A methionine sits in a loop of our target, just ahead of two closely spaced cysteines, and it marks the site we are looking at. The target is an HMA domain-containing protein from Negativicutes, and the binder is a nanobody.

Here is the target: MVLGKEPHNMERTLNVKGMMCVNCQKHVHDALLAMDGVSAVDVNLEKGTAKVTASREIPMDEFRSVISEAGYELA

And here is the starting nanobody: QVQLQESGGGLVQAGGSLRLSCAASGFTVEFFNMGWYRQAPGKEREFVAAIIRGGITDYADSVKGRFTISRDNAKNTVYLQMNSLKPEDTAVYYCAAKGRLDGDFHEYWGQGTQVTVSS

The two are predicted to dock like this:
Amino acid sequence: MVLGKEPHNMERTLNVKGMMCVNCQKHVHDALLAMDGVSAVDVNLEKGTAKVTASREIPMDEFRSVISEAGYELA
Amino acid sequence: QVQLQESGGGLVQAGGSLRLSCAASGFTVEFFNMGWYRQAPGKEREFVAAIIRGGITDYADSVKGRFTISRDNAKNTVYLQMNSLKPEDTAVYYCAAKGRLDGDFHEYWGQGTQVTVSS
């Protein structure tokens, strides 16, 4: 059995434009949480941020695609 | 050229009603997240109500049950019906539009309309 590196959770805070209300917050939360390897999402509507915890390094372009398809903008 | 024009503000006694209008040009309100925010003197601008793409509405707790946001796509206009007004609703009310136009994301704001509720 090959000894691998222990999983290292990455944490990334994203700046998200376009959220106005709780339904927007929920939409962004659910879209990010559905990404492969994402275990937690904390969306702050007032600050316009989403903190993502994942079991893999996720490229920024992947986040951008998800946020853009949901109808928002990754800043 | 994008423009948001608010109207319908004024002075009203507590318990009264007003309807605000936000007429938009340069984009289609149906395809944007549209909302109303307000700012009282000495306070931060706060969320009031939104009608997002798909027609889903949401409200700040302080106005829920008293205010109704609606959209008339034919007139490209968003409304805020404000009932049972209280002195604490006194503020400048701003129309906001957030969405994508010609491939770019934009946040547009109106100039605001004053609402004053006297006791």
């Amino acid at each position: 059995m090959v000894l691998g590196k222990e999983p290292h959770n990455m944490e990334r805070t994203l700046n998200v434009k376009g959220m106005m209300c709780v339904n927007c917050q929920k939409h962004v939360h659910d879209a990010l949480l559905a990404m492969d390897g994402v275990s937690a999402v904390d969306v702050n509507l007032e600050k316009g941020t989403a903190k993502v915890t994942a079991s893999r390094e996720i490229p920024m372009d992947e986040f951008r695609s998800v946020i853009s398809e949901a109808g928002y903008e990754l800043a | 050229q994008v423009q948001l024009q608010e109207s319908g503000g004024g002075l009203v006694q507590a318990g009264g009603s007003l309807r605000l209008s936000c007429a938009a040009s340069g984009f289609t309100v149906e395809f944007f997240n549209m909302g109303w925010y307000r700012q009282a003197p000495g306070k931060e601008r706060e969320f009031v109500a939104a009608i997002i793409r798909g027609g889903i509405t949401d409200y700040a707790d302080s106005v829920k049950g008293r205010f109704t946001i609606s959209r008339d796509n034919a007139k490209n206009t968003v409304y805020l019906q404000m009932n049972s007004l209280k002195p604490e609703d006194t503020a400048v009310y701003y129309c906001a539009a957030k969405g994508r136009l010609d491939g770019d994301f934009h946040e547009y704001w109106g100039q605001g309309t004053q609402v004053t509720v006297s006791s």

Every structure and binding effect here is computed, not measured. Numbering runs sequentially along each chain, with no antibody scheme.

We begin in the binder's CDR3 with p.Lys98Leu. The lysine rests against the target's Gly18 and our methionine, Met20. In silico, this change should leave affinity about the same. Leucine touches both residues too, which suggests the charge adds little in this setting. We keep lysine.

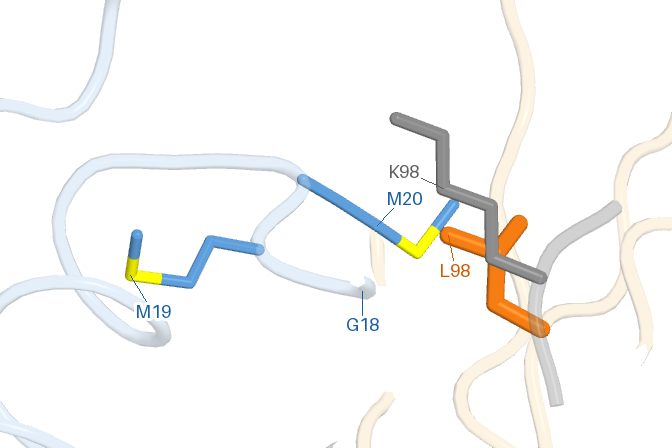
Here is p.Lys98Leu by target Gly18, Met19 and Met20, with the old side chain gray, the new one orange and target residues blue. Each close-up shows one of several predicted models, with close polar atoms joined by dashes; the text counts only contacts that most of the models share.

Now take p.Ile56Ser with p.Phe105Tyr. Ile56, in CDR2, grazes target Asn23, while Phe105, in CDR3, lies against target Lys17, Gly18, Tyr72 and Glu73. This variant is a stronger predicted binder and becomes the best design so far. Ser56 makes no steady contact. Tyr105 lets go of Tyr72 but adds a hydrogen bond to the Gly18 backbone, and binder Arg53 reaches target Gly71. The new hydroxyl may explain the gain, though the changes come together.

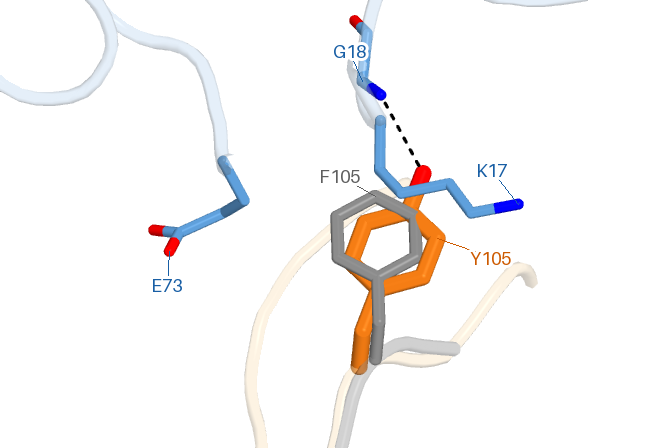
We see p.Phe105Tyr by target Lys17, Gly18 and Glu73, with the old binder laid onto the new pose.

What about p.Tyr105Gln, replacing that ring against Lys17, Gly18 and Glu73? The predicted call: binding falls sharply. No reliable complex emerges, perhaps because flexible glutamine lacks the ring's broad packing surface. Tyrosine stays.

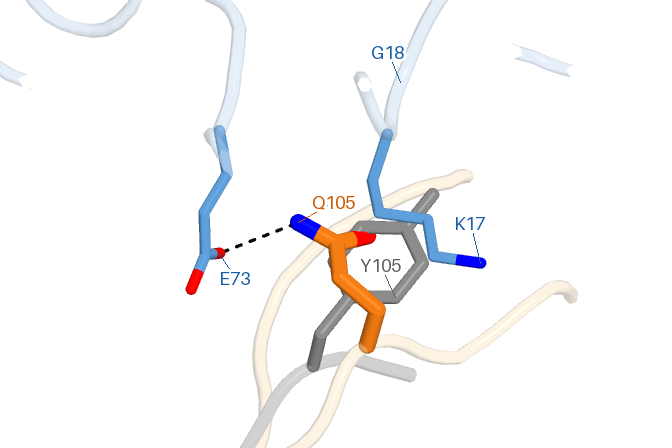
This is p.Tyr105Gln by target Lys17, Gly18 and Glu73.

The same tyrosine changes in p.Tyr105Trp, alongside p.Ala96Phe at a CDR3 alanine that brushes target Met20. In silico, the pair should lower affinity greatly. The binder cannot be placed with confidence. Either larger ring might crowd the interface, and we keep neither.

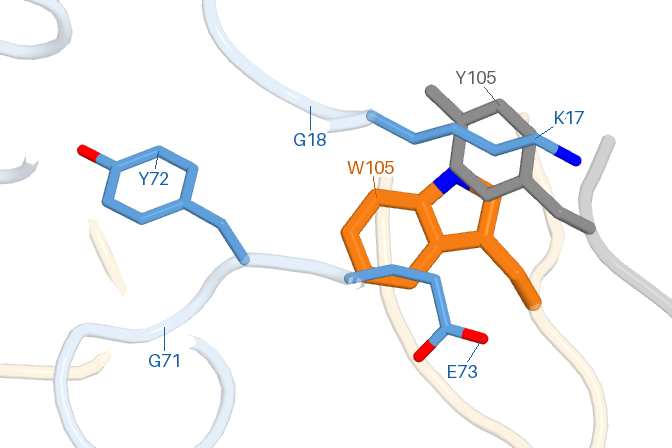
Here p.Tyr105Trp appears with target Lys17, Gly18, Gly71, Tyr72 and Glu73.

In CDR2, p.Arg53Leu replaces an arginine that hydrogen-bonds to the backbones of target Ser68 and Tyr72, touches Gly71 and forms a salt bridge with Glu73. This variant is predicted to bind more strongly than the best design so far, and we carry it forward.

Leucine only skims target Ala70 and Gly71. Elsewhere, binder Ala50, Ile52 and Arg100 gain contacts with target Cys21, Asn23 and Ser68, respectively, while binder Asn33 and Asp58 lose hydrogen bonds. The interface may settle into better packing, but the contacts alone don't explain the gain.

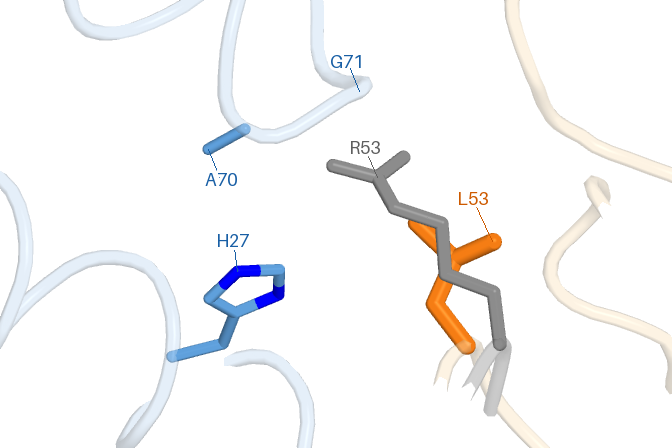
We see p.Arg53Leu by target His27, Ala70 and Gly71, with the old binder laid onto the new pose.

Also in CDR2 is p.Asp58Gly. The aspartate touches target Cys21 and hydrogen-bonds to the Val22 backbone. The prediction: binding improves, so glycine stays. It only brushes Cys21 and Asn23, but binder Asn33 regains its bond to the Gly18 backbone and meets Met20. Removing a side chain may let that target loop seat better.

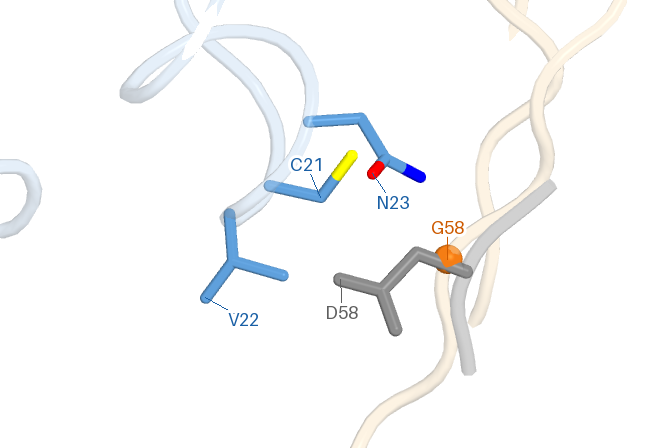
This is p.Asp58Gly by target Cys21, Val22 and Asn23.

Next, p.Arg100Gln comes with p.Tyr105Ser. Arg100, in CDR3, leans on target Ser68 and Gly71, hydrogen-bonds to the Tyr72 backbone and forms a salt bridge with Glu73. Tyr105 now touches Lys17, Gly18, Tyr72 and Glu73. In silico, affinity should drop steeply, so we discard both changes. There is no trustworthy pose, and shortening either side chain could be responsible.

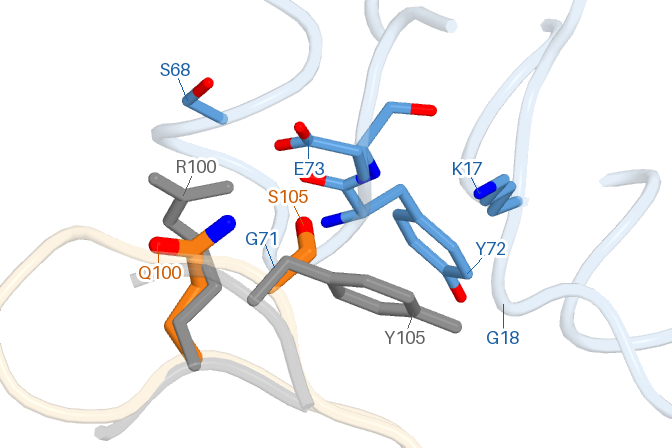
Here are p.Arg100Gln and p.Tyr105Ser, laid onto the earlier pose, by target Lys17, Gly18, Ser68, Tyr72 and Glu73.

Consider p.Lys98Asn with p.Arg100Lys, replacing the lysine on Gly18 and Met20 and the arginine on Ser68, Gly71, Tyr72 and Glu73. This variant is a far weaker predicted binder, and we set it aside. Its placement is uncertain, and the pair alone cannot tell us which change matters.

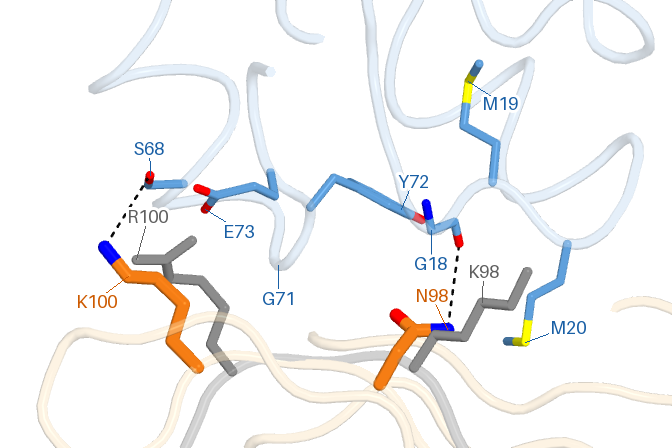
We see p.Lys98Asn and p.Arg100Lys by target Gly18, Met20, Ser68, Tyr72 and Glu73.

Now p.Arg100Lys comes alone, with the same arginine contacts at stake. The predicted call: much weaker binding, so arginine stays. Lysine touches Gly71 and hydrogen-bonds to Ser68, but loses the Tyr72 backbone bond and the salt bridge. Binder Asn33 also loses a hydrogen bond to Tyr72. Positive charge alone is apparently not enough.

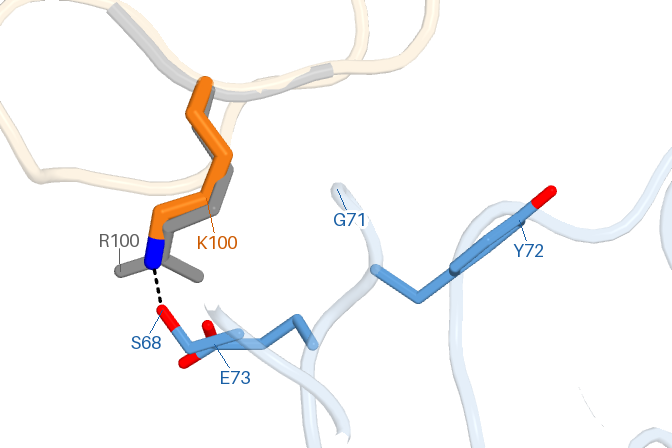
This is p.Arg100Lys by target Ser68, Gly71, Tyr72 and Glu73.

Further along CDR3, p.Glu107Leu replaces a glutamate that only grazes target Lys17 and Gly18. In silico, it should cut affinity severely, and we keep glutamate. No dependable pose results. Attraction to Lys17 might matter, but such faint contacts don't explain so large a loss.

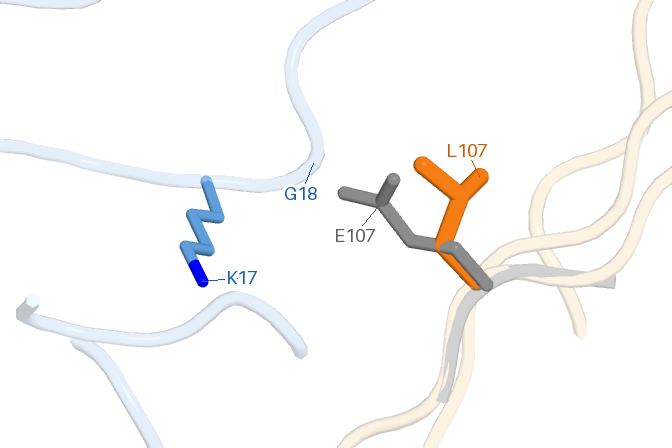
Here is p.Glu107Leu, laid onto the earlier pose, by target Lys17 and Gly18.

Back in CDR2, we have p.Ile52Thr with p.Gly54Leu. Ile52 touches target Asn23 and Cys24, and Gly54 has no steady partner. This variant is predicted to bind more strongly and becomes the best design so far. Thr52 keeps Asn23, and Leu54 reaches target His27. Covering more of that helix may help, as may a polar threonine beside the asparagine, but we cannot separate the two.

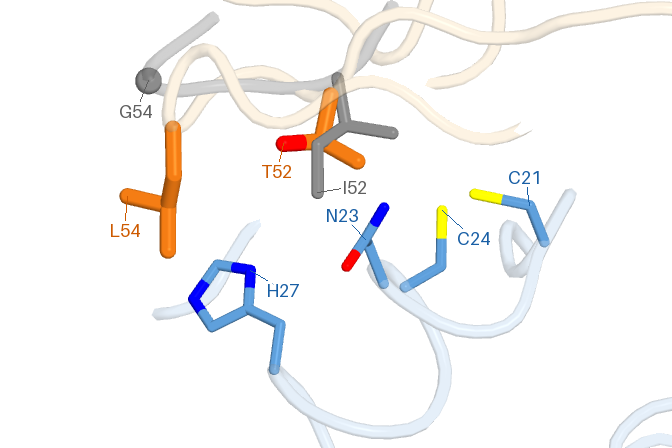
We see p.Ile52Thr and p.Gly54Leu by target Cys21, Asn23, Cys24 and His27.

Then p.Ala96Met joins p.Arg100Phe, replacing the alanine near Met20 and the arginine bonded to Tyr72 and Glu73. The prediction: binding suffers badly, and neither change is kept. No convincing complex forms. Phenylalanine's side chain cannot donate a hydrogen bond, and methionine may be too bulky, so either could contribute.

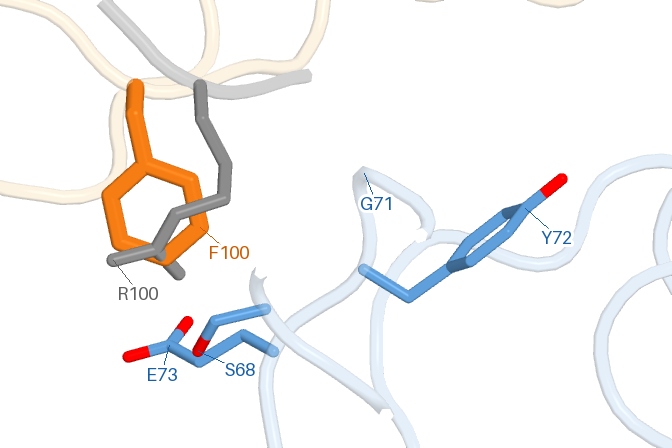
This is p.Arg100Phe by target Ser68, Gly71, Tyr72 and Glu73.

Take p.Asn33Lys with p.Lys98Leu. Asn33, in CDR1, nestles against target Met20, Cys24 and Tyr72, hydrogen-bonding to Tyr72 and the Gly18 backbone. Lys98 still touches Gly18 and Met20. In silico, affinity should fall a long way, so both stay as they are. The pose is unresolved. A long lysine may not fit asparagine's niche, though the leucine could also be responsible.

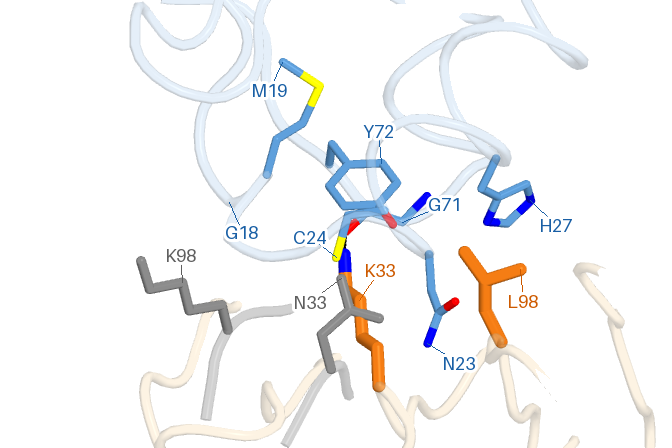
Here are p.Asn33Lys and p.Lys98Leu by target Gly18, Met19, Cys24 and Tyr72.

Next is p.Ser56Ile with p.Lys98Tyr. By now Ser56 touches target Asn23, while Lys98 lies on Gly18 and Met20. This variant is a much weaker predicted binder, and we drop it. Extra bulk at either position may interfere, but there is no reliable structure to consult.

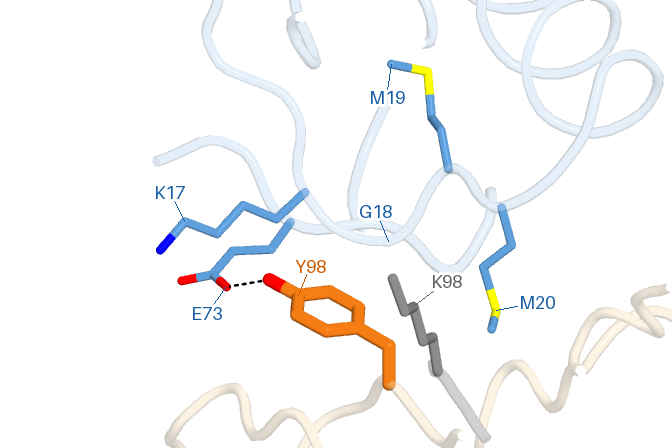
We see p.Lys98Tyr by target Lys17, Gly18, Met19, Met20 and Glu73.

What about p.Thr57Ser with p.Arg100His? Thr57, in CDR2, hydrogen-bonds through its backbone to target Asn23, and Arg100 still holds Ser68, Gly71, Tyr72 and Glu73. The predicted call: binding is about the same, so the best design so far stands.

Serine preserves the backbone bond. Histidine loses the salt bridge but keeps the packing and the bond to the Tyr72 backbone, which lysine loses. That bond may therefore matter more than charge, although other contacts shift too: binder Tyr37 meets Met20, and Asn33 loses its Gly18 bond.

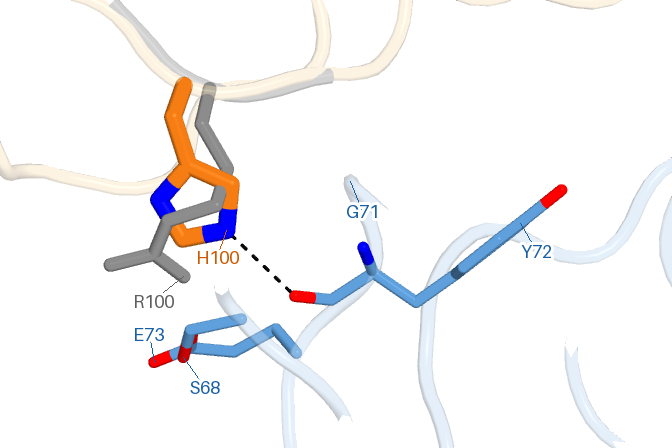
This is p.Arg100His by target Ser68, Gly71, Tyr72 and Glu73.

We meet p.Lys98Leu alone again, now on the best design so far, where lysine still touches Gly18 and Met20. In silico, it should lower affinity greatly, so lysine stays. Leucine keeps both contacts, but binder Asn33 loses touch with Met20. That hardly explains the size of the loss. Notice, though, that a change predicted to be neutral in one background can be costly in another.

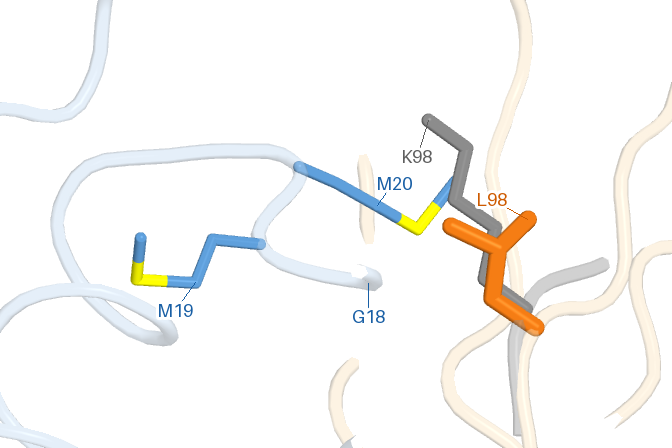
Here is p.Lys98Leu by target Gly18, Met19 and Met20.

In CDR1, p.Gly35Tyr replaces a glycine that just brushes target Met20. This variant is predicted to bind far more weakly, and glycine stays. No credible pose emerges, plausibly because the ring takes space that Met20 needs.

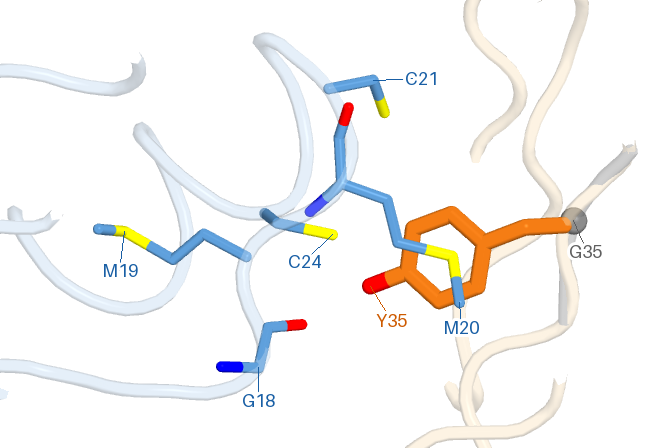
We see p.Gly35Tyr, laid onto the earlier pose, by target Gly18, Met19, Met20, Cys21 and Cys24.

The best design overall carries p.Ile52Thr, p.Arg53Leu, p.Gly54Leu, p.Ile56Ser, p.Asp58Gly and p.Phe105Tyr. It is predicted to bind far better than the start, with a confidently modelled interface.

Here is its sequence: QVQLQESGGGLVQAGGSLRLSCAASGFTVEFFNMGWYRQAPGKEREFVAAITLLGSTGYADSVKGRFTISRDNAKNTVYLQMNSLKPEDTAVYYCAAKGRLDGDYHEYWGQGTQVTVSS

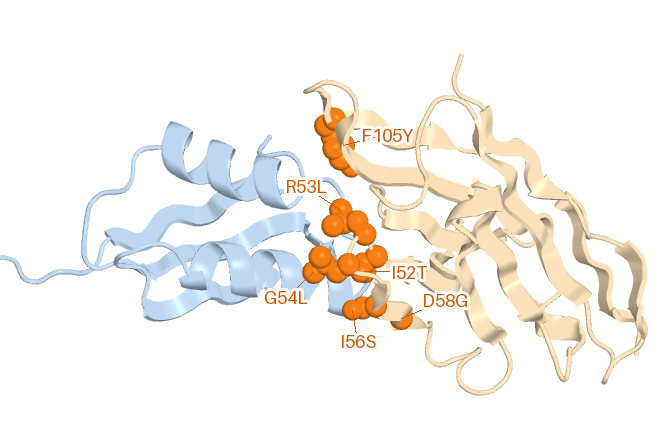
The whole final complex shows the target in pale blue and the binder in pale orange, with changed side chains as orange spheres.

So what does this target want? Around its Met20 and Cys21, the predictions favor a cradle made of the binder's framework Phe47 and small Ala50, with Asn33 supplying hydrogen bonds, Lys98 alongside and glycine at 58. On the target helix, they favor leucines at binder positions 53 and 54 against His27, and small polar residues beside Asn23. In CDR3, they favor tyrosine at 105, bonding to the target's Gly18 backbone, and a flat hydrogen-bond donor at 100, arginine or perhaps histidine, that reaches the Tyr72 backbone.

They argue against bulk at binder position 35, glutamine at 105, lysine at 100, and leucine at 107 or, in the finished interface, at 98. Bulk at 96 and lysine at 33 also look risky, though we only see those alongside other changes.